Substitutions in an antibody Fv against a Bacillaceae phosphatase-domain protein

The starting design was an antibody Fv that met its target mainly through the third VH loop and all three VL loops. The target was a tyrosine-specific protein phosphatase domain-containing protein from Bacillaceae, possibly just one domain of it. The complexes were predicted, and every effect on binding was computed from them rather than measured.

Target sequence: MSVTEMIRGRLYINGKLSAEDWAFVEKHIAAIVNLRTKPDVPPFNFSHRFMIWTPVTIQKEPDIRWVDTLMAQVNHLFDGGYPILIHDTIGVQRLGFVIAAFYMYRFRLSSKDALASVRQKKGDLEPTPNYLKLLDDYQLHLGIRDQRLRARKDFHFPINIV

Starting design: VH: QVQLKESGPGLVAPSQSLSITCTVSGFSLTDYNVHWVRQPPGKGLEWLGVIWKDGSTDYNSALMSRLSINRDNSKSQVFLKLNSLQTDDTAIYYCARWHYSLRGMENYWGQGTLVTVSA VL: DIQMTQSPASLSASVGETVTITCRASENVFRELAWYQHKQGKSPQLLVYNADDLAEGVPSRFSGSGSGTQFSLKINSLQPEDFGSYYCQHLVGKSWTFGGGTKLEIK

The predicted pose of the binder on its target:
Amino acid sequence: MSVTEMIRGRLYINGKLSAEDWAFVEKHIAAIVNLRTKPDVPPFNFSHRFMIWTPVTIQKEPDIRWVDTLMAQVNHLFDGGYPILIHDTIGVQRLGFVIAAFYMYRFRLSSKDALASVRQKKGDLEPTPNYLKLLDDYQLHLGIRDQRLRARKDFHFPINIV
Amino acid sequence: QVQLKESGPGLVAPSQSLSITCTVSGFSLTDYNVHWVRQPPGKGLEWLGVIWKDGSTDYNSALMSRLSINRDNSKSQVFLKLNSLQTDDTAIYYCARWHYSLRGMENYWGQGTLVTVSA
Amino acid sequence: DIQMTQSPASLSASVGETVTITCRASENVFRELAWYQHKQGKSPQLLVYNADDLAEGVPSRFSGSGSGTQFSLKINSLQPEDFGSYYCQHLVGKSWTFGGGTKLEIK
């Protein structure tokens, strides 16, 4: 089984789902976010669960409105206590962006801290350069201040000591 | 610091409406969900409903015909209204903020306010 | 709404004993189950979330277990301050209902 547990009992990520992965989903997952261009075909009754099919490509990043909408949807499910699986095909680039963006939205982390946090669970997560830029833009959209910039501003405030 | 405080009428007659205000501080109502819970004397805790950060609401199905939750974000207030009161609506009423953060479950409650429904 | 059946309704035990309280959900709640301690005159206090994660500052003598529809709270080596009421609560979906509660009296 290739599913990676990001938050125990709550949040999971993967690449393309195998038959064994679908057995895990049947037992443990209430909501799927599918980033692939191909739809999922669950091998069991999924009518009492949630499916968000929102394809994205590695080559062309979506706009900030798409990101904010998806994060709000995922967060609503998370707030509702539904275990979530987010997956793409490879499980590295688009997934790396989406999971980091969720950490920023939910936990109010900077883009750098969010990416570091998710990579502790799955070290090969690596958004492409265009998605890294979008992650930084999303930080600004959320109004999250960079910790280094906050620390520098704090040192700057003692200017009156001059 | 996060704080919640309930303010209610104390004594209310049957068939009238109950209104309770939860005043919050240390956070914005657009960033966090707020829940309502009550405990009748000698009985257990009963979840009443929630106002989600987006302003939508969900209610305990046993009470949803009589219950509404609203808020005023600029005043940092959440309002509980319960119509058609009966004596078994006597309870301590709480508002609470429950939020799963990276460090775990944040669980803040108000001190509670007693409402007695009596003729 | 998901029904939560908690047992026993009341329990007496001596200091130093171990007790177990159980909670059953009418449908799958995964691991989204919390336990609370509620003492008269105070607000409820979170003990356990996510079925078996201890809340900040809760003594290690408390432990939760279970998943799906069957859950337990275990209190090892009871202390005088542990008396009070205990509640389970599921945290799935649109209604977050409580169990009926367990009143723990220490002899």

Numbering ran sequentially along each chain, and residues without a VH or VL label belong to the target. VH Tyr100 lay against Ile7, Arg10 and Phe78, with VH Leu102 on Phe107. VL Phe30 covered His28, Ala30 and Pro83. VL Glu32 formed a salt bridge with Arg10, while VL Asp52 and Asp53 paired with Arg8. The third VL loop ran along Gly80 and Tyr82, where a target helix gave way to a loop. Each candidate was compared with the reference, the best design up to that point.

The first candidate, VH p.Tyr100Gly with VL p.Asn50Ala, ranked far lower. Glycine kept the backbone hydrogen bond to Arg106 but gave up the ring's packing on Ile7, Arg10 and Phe78, and alanine lost the asparagine's bond to the Arg8 backbone. New packing by VH His99 and Leu102 evidently did not compensate, though neither substitution could be blamed alone.

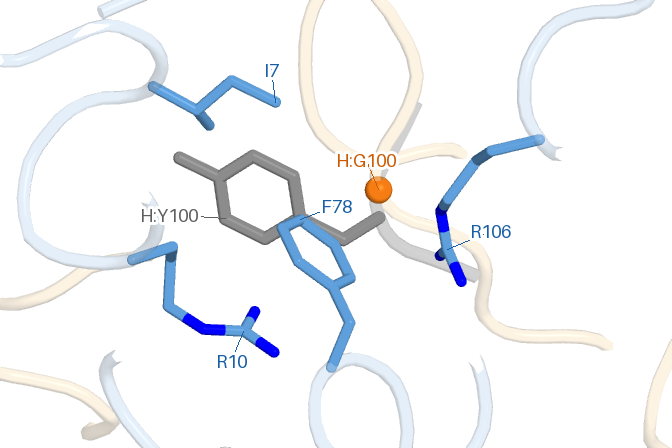
VH p.Tyr100Gly beside Ile7, Arg10, Phe78 and Arg106, with the old side chain gray, the new one orange and target residues blue. Here and below, any dashes link polar atoms that lie close in one sampled model; the description keeps to bonds found in a majority of the models.

VL p.Trp96Arg was predicted to be helpful and became the reference. Tryptophan had rested on Gly80, whereas arginine hydrogen-bonded to the backbone of Asp79. Carbonyls near the end of a helix often lack partners, which may explain why a long, positively charged donor suited this spot.

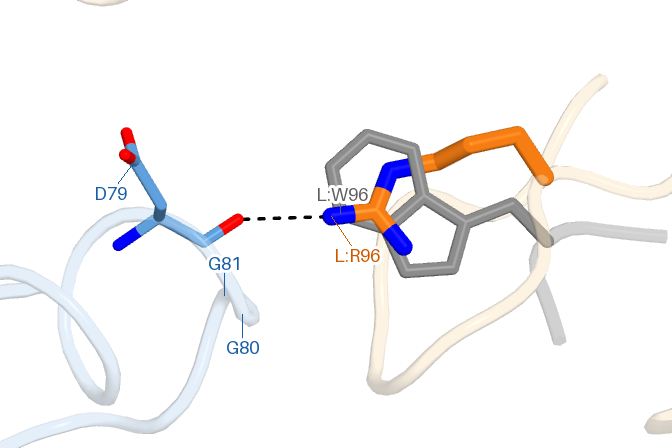
VL p.Trp96Arg near Asp79, Gly80 and Gly81.

VH p.Leu102Phe with VL p.Phe30Leu/p.Gly93Glu was far less likely to bind, by the model. In the reference, these positions had packed on Phe107, covered Ala30 and Pro83, and bonded to the Gly80 backbone, respectively. The candidate could not be placed reliably on the target, so there were no new contacts to explain the result.

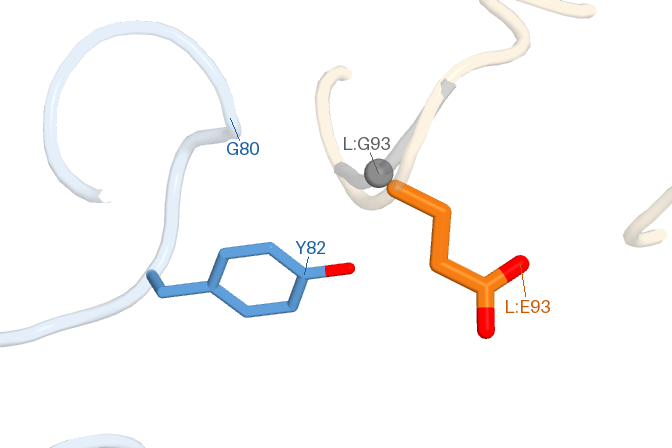
VL p.Gly93Glu near Gly80 and Tyr82, with the candidate laid onto the earlier design's pose.

VL p.Asp53Glu ranked about level with the reference and was not kept. Both acids formed a salt bridge with Arg8, whose flexible side chain could presumably accommodate either length.

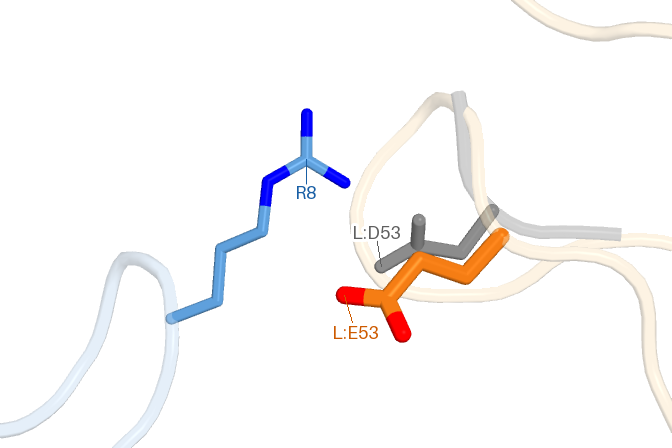
VL p.Asp53Glu beside Arg8.

VL p.Gly93Val was expected to be a much weaker binder. Valine retained the backbone-to-backbone hydrogen bond with Gly80 and even added packing on Tyr82, so the contacts did not account for the drop. Possibly this close approach needed glycine's small size or its freedom of backbone conformation.

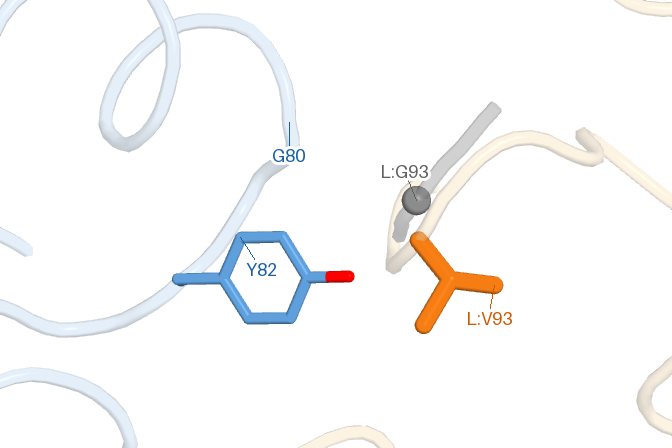
VL p.Gly93Val beside Gly80 and Tyr82.

VH p.Tyr100Asp with VL p.Arg31Lys/p.Asp52Gly ranked far below the reference. Aspartate gained a salt bridge with Arg10 and still touched Phe78, but lost the Ile7 contact and the backbone bond to Arg106. VL Lys31 avoided the arginine's like-charge approach to Arg8, while VL Gly52 surrendered a salt bridge to that residue. The electrostatic gains apparently could not cover the combined losses.

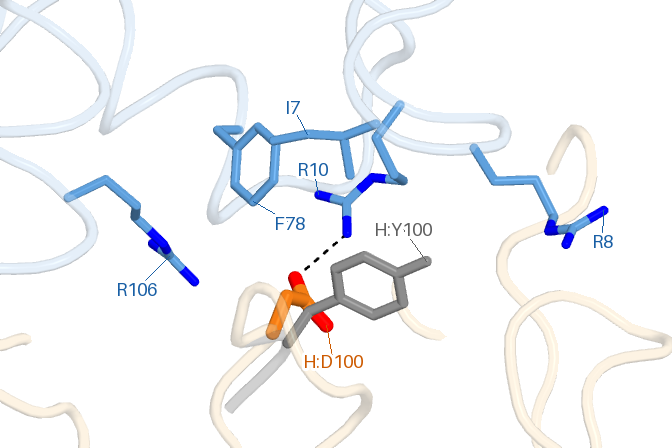
VH p.Tyr100Asp with Ile7, Arg8, Arg10, Phe78 and Arg106.

VH p.Lys53Trp was predicted to be harmless but no better, and the reference stood. Lysine had leaned on Tyr105. Tryptophan hydrogen-bonded to it and spread over Asn75, His76 and Asp79, so a broader footprint here brought no evident benefit.

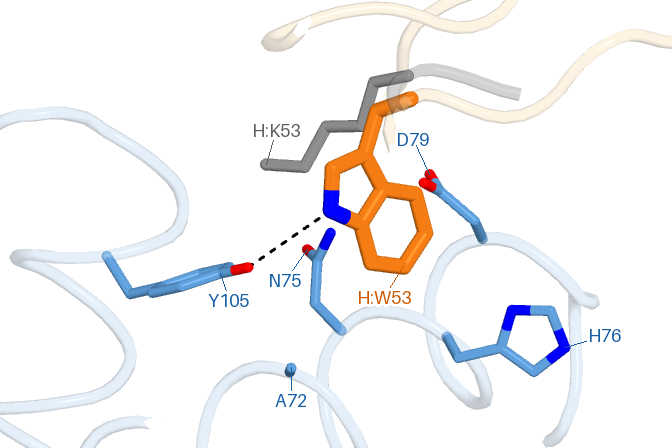
VH p.Lys53Trp among Ala72, Asn75, His76, Asp79 and Tyr105.

VH p.Lys53Ser with VL p.Val92Leu ranked higher, and both were carried forward. Serine let go of Tyr105 and made no lasting contact. Leucine kept valine's packing on Tyr82 and reached Gly81 as well. A longer hydrophobic side chain fitting against this loop was a plausible explanation, but the substitutions were not tested separately.

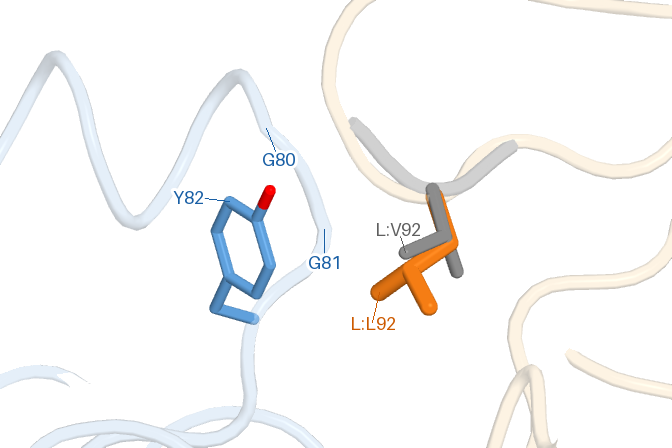
VL p.Val92Leu beside Gly80, Gly81 and Tyr82.

VH p.Tyr100Lys with VL p.Asp52Glu/p.Arg96Leu was expected to hurt greatly. Lysine still packed on Arg10 and Phe78, but it lost Ile7 and brought a positive charge close to Arg10. VL Leu96 could not bond to the Asp79 backbone, and VL Asn50 lost its bond to Arg8. Since VL Glu52 preserved its salt bridge, the other two substitutions were the likelier causes.

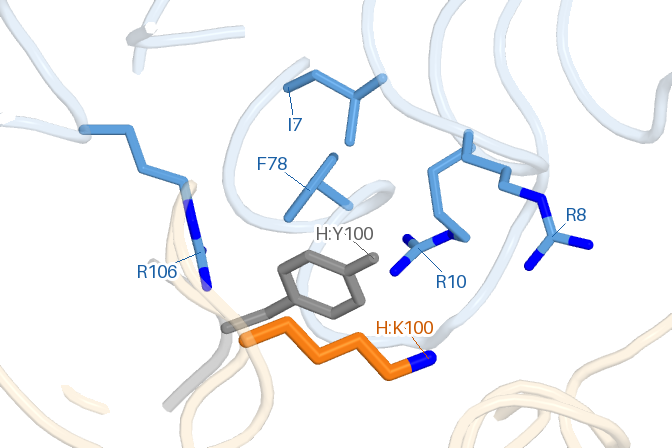
VH p.Tyr100Lys with Ile7, Arg8, Arg10, Phe78 and Arg106.

VH p.His99Tyr with VL p.Glu32Ser/p.Asn50Thr was expected to be a stronger binder and became the reference. Histidine had only grazed Arg106, whereas tyrosine packed against it and bonded to its backbone. VL Ser32 exchanged the Arg10 salt bridge for a hydrogen bond to the Gly81 backbone. VL Thr50 traded the Arg8 backbone bond for packing on Gly9 and Arg10, and VL Phe30 now reached Ile29. Together, these changes suggested that close fit could outweigh a lost charge pair.

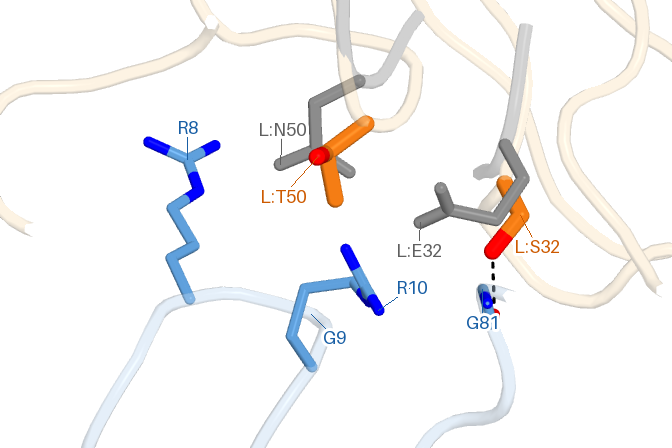
VL p.Glu32Ser/p.Asn50Thr near Arg8, Gly9, Arg10 and Gly81.

With VL p.Leu92Gly/p.Arg96Ala, the design ranked far lower. Glycine only brushed the loop that leucine had packed against, and alanine lost the bond to Asp79. The Fv shifted, breaking the bonds from VL Ser32 to Gly81 and VL Gly93 to Gly80, while picking up contacts such as VH Trp52 on His76. The two long side chains had probably helped hold the Fv in register.

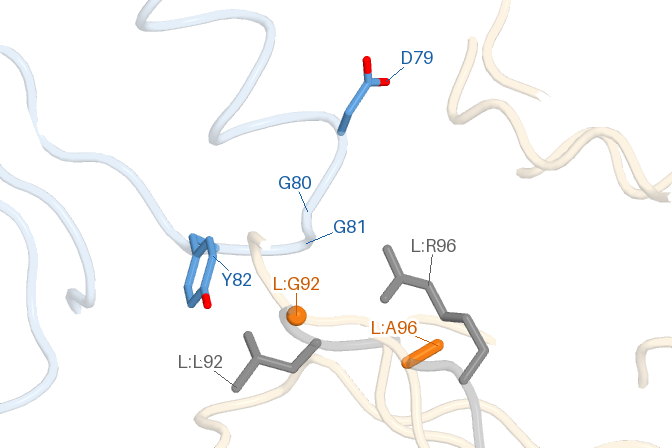
VL p.Leu92Gly/p.Arg96Ala near Asp79, Gly80, Gly81 and Tyr82.

VH p.Ser101Glu with VL p.Leu91Gln left the ranking essentially unchanged and was set aside. Before and after, the VH position hardly met Phe107, and the VL position only skimmed Gly80 and Gly81. VH Tyr99 gained a further hydrogen bond to Arg106, without apparent benefit.

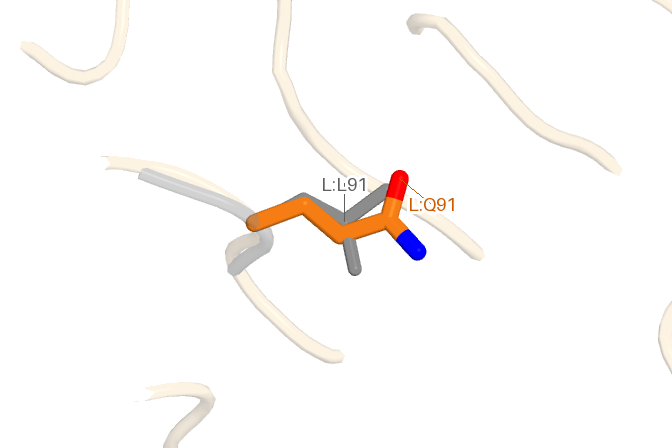
VL p.Leu91Gln, with no target residue close enough to be drawn.

VL p.Asp53Glu, made on the updated reference, was predicted to be neutral and was not adopted. Glutamate kept the salt bridge and added packing on Arg8, again suggesting that the acid's length mattered little.

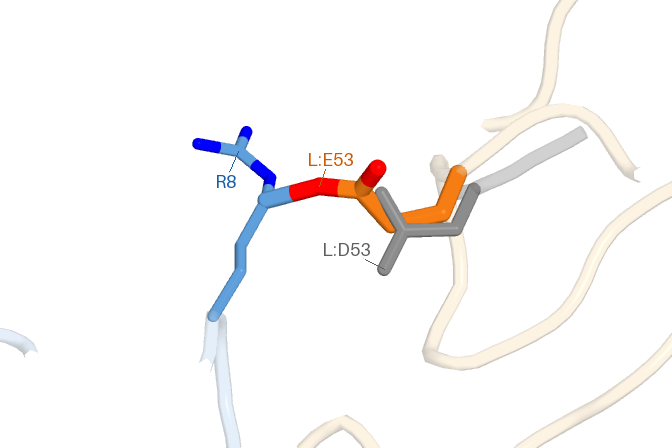
VL p.Asp53Glu next to Arg8.

VH p.Asn33Tyr was about as likely to bind as the reference, by the model, so asparagine stayed. Both residues hydrogen-bonded to Asp79. The ring also packed on it, but covering a charged group may offer little once the hydrogen bond is made.

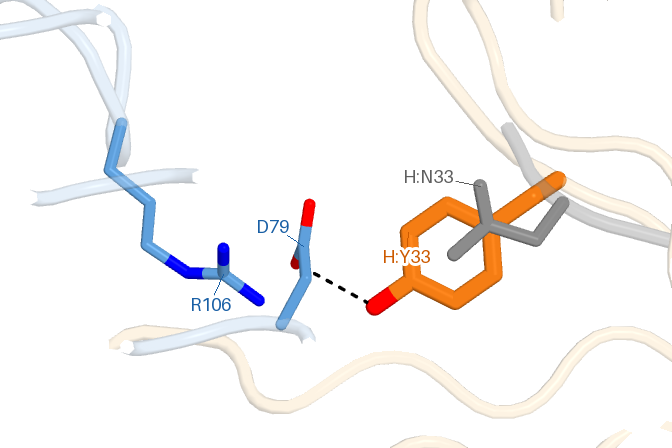
VH p.Asn33Tyr near Asp79 and Arg106.

The best design overall carried VH p.Lys53Ser/p.His99Tyr and VL p.Glu32Ser/p.Asn50Thr/p.Val92Leu/p.Trp96Arg. It ranked far higher than the start, and its interface was predicted with confidence.

Final design: VH: QVQLKESGPGLVAPSQSLSITCTVSGFSLTDYNVHWVRQPPGKGLEWLGVIWSDGSTDYNSALMSRLSINRDNSKSQVFLKLNSLQTDDTAIYYCARWYYSLRGMENYWGQGTLVTVSA VL: DIQMTQSPASLSASVGETVTITCRASENVFRSLAWYQHKQGKSPQLLVYTADDLAEGVPSRFSGSGSGTQFSLKINSLQPEDFGSYYCQHLLGKSRTFGGGTKLEIK

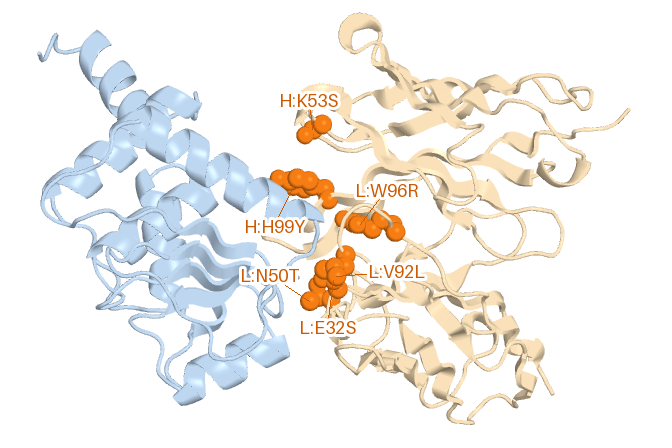
The whole final complex, with the target pale blue, the binder pale orange and side chains that differ from the start as orange spheres.

Along Asp79 to Tyr82, the predictions favored a binder that recognized the target's backbone: arginine at VL 96, glycine at VL 93 and a small hydroxyl at VL 32, with leucine packing alongside at VL 92. The preferences at VL 96 and 93 had the firmest support, because they came from single substitutions.

Elsewhere, the favored design placed tyrosine at VH 100 across Ile7, Arg10 and Phe78, and another at VH 99 against Arg106. Hydrophobic VH Leu102 covered Tyr103 and Phe107, and VL Phe30 covered His28 to Ala30 and Pro83. Compact VL Thr50 sat on Gly9 and Arg10, acids at VL 52 and 53 met Arg8, and VH Asn33 bonded to Asp79.

The predictions argued against replacing VL Gly93 with a bulkier residue and, on evidence from combined substitutions, against putting glycine or a charged residue at VH 100 or shortening VL Leu92 and Arg96. Extra aromatic bulk at VH 33 or VH 53 added contacts but no predicted binding strength.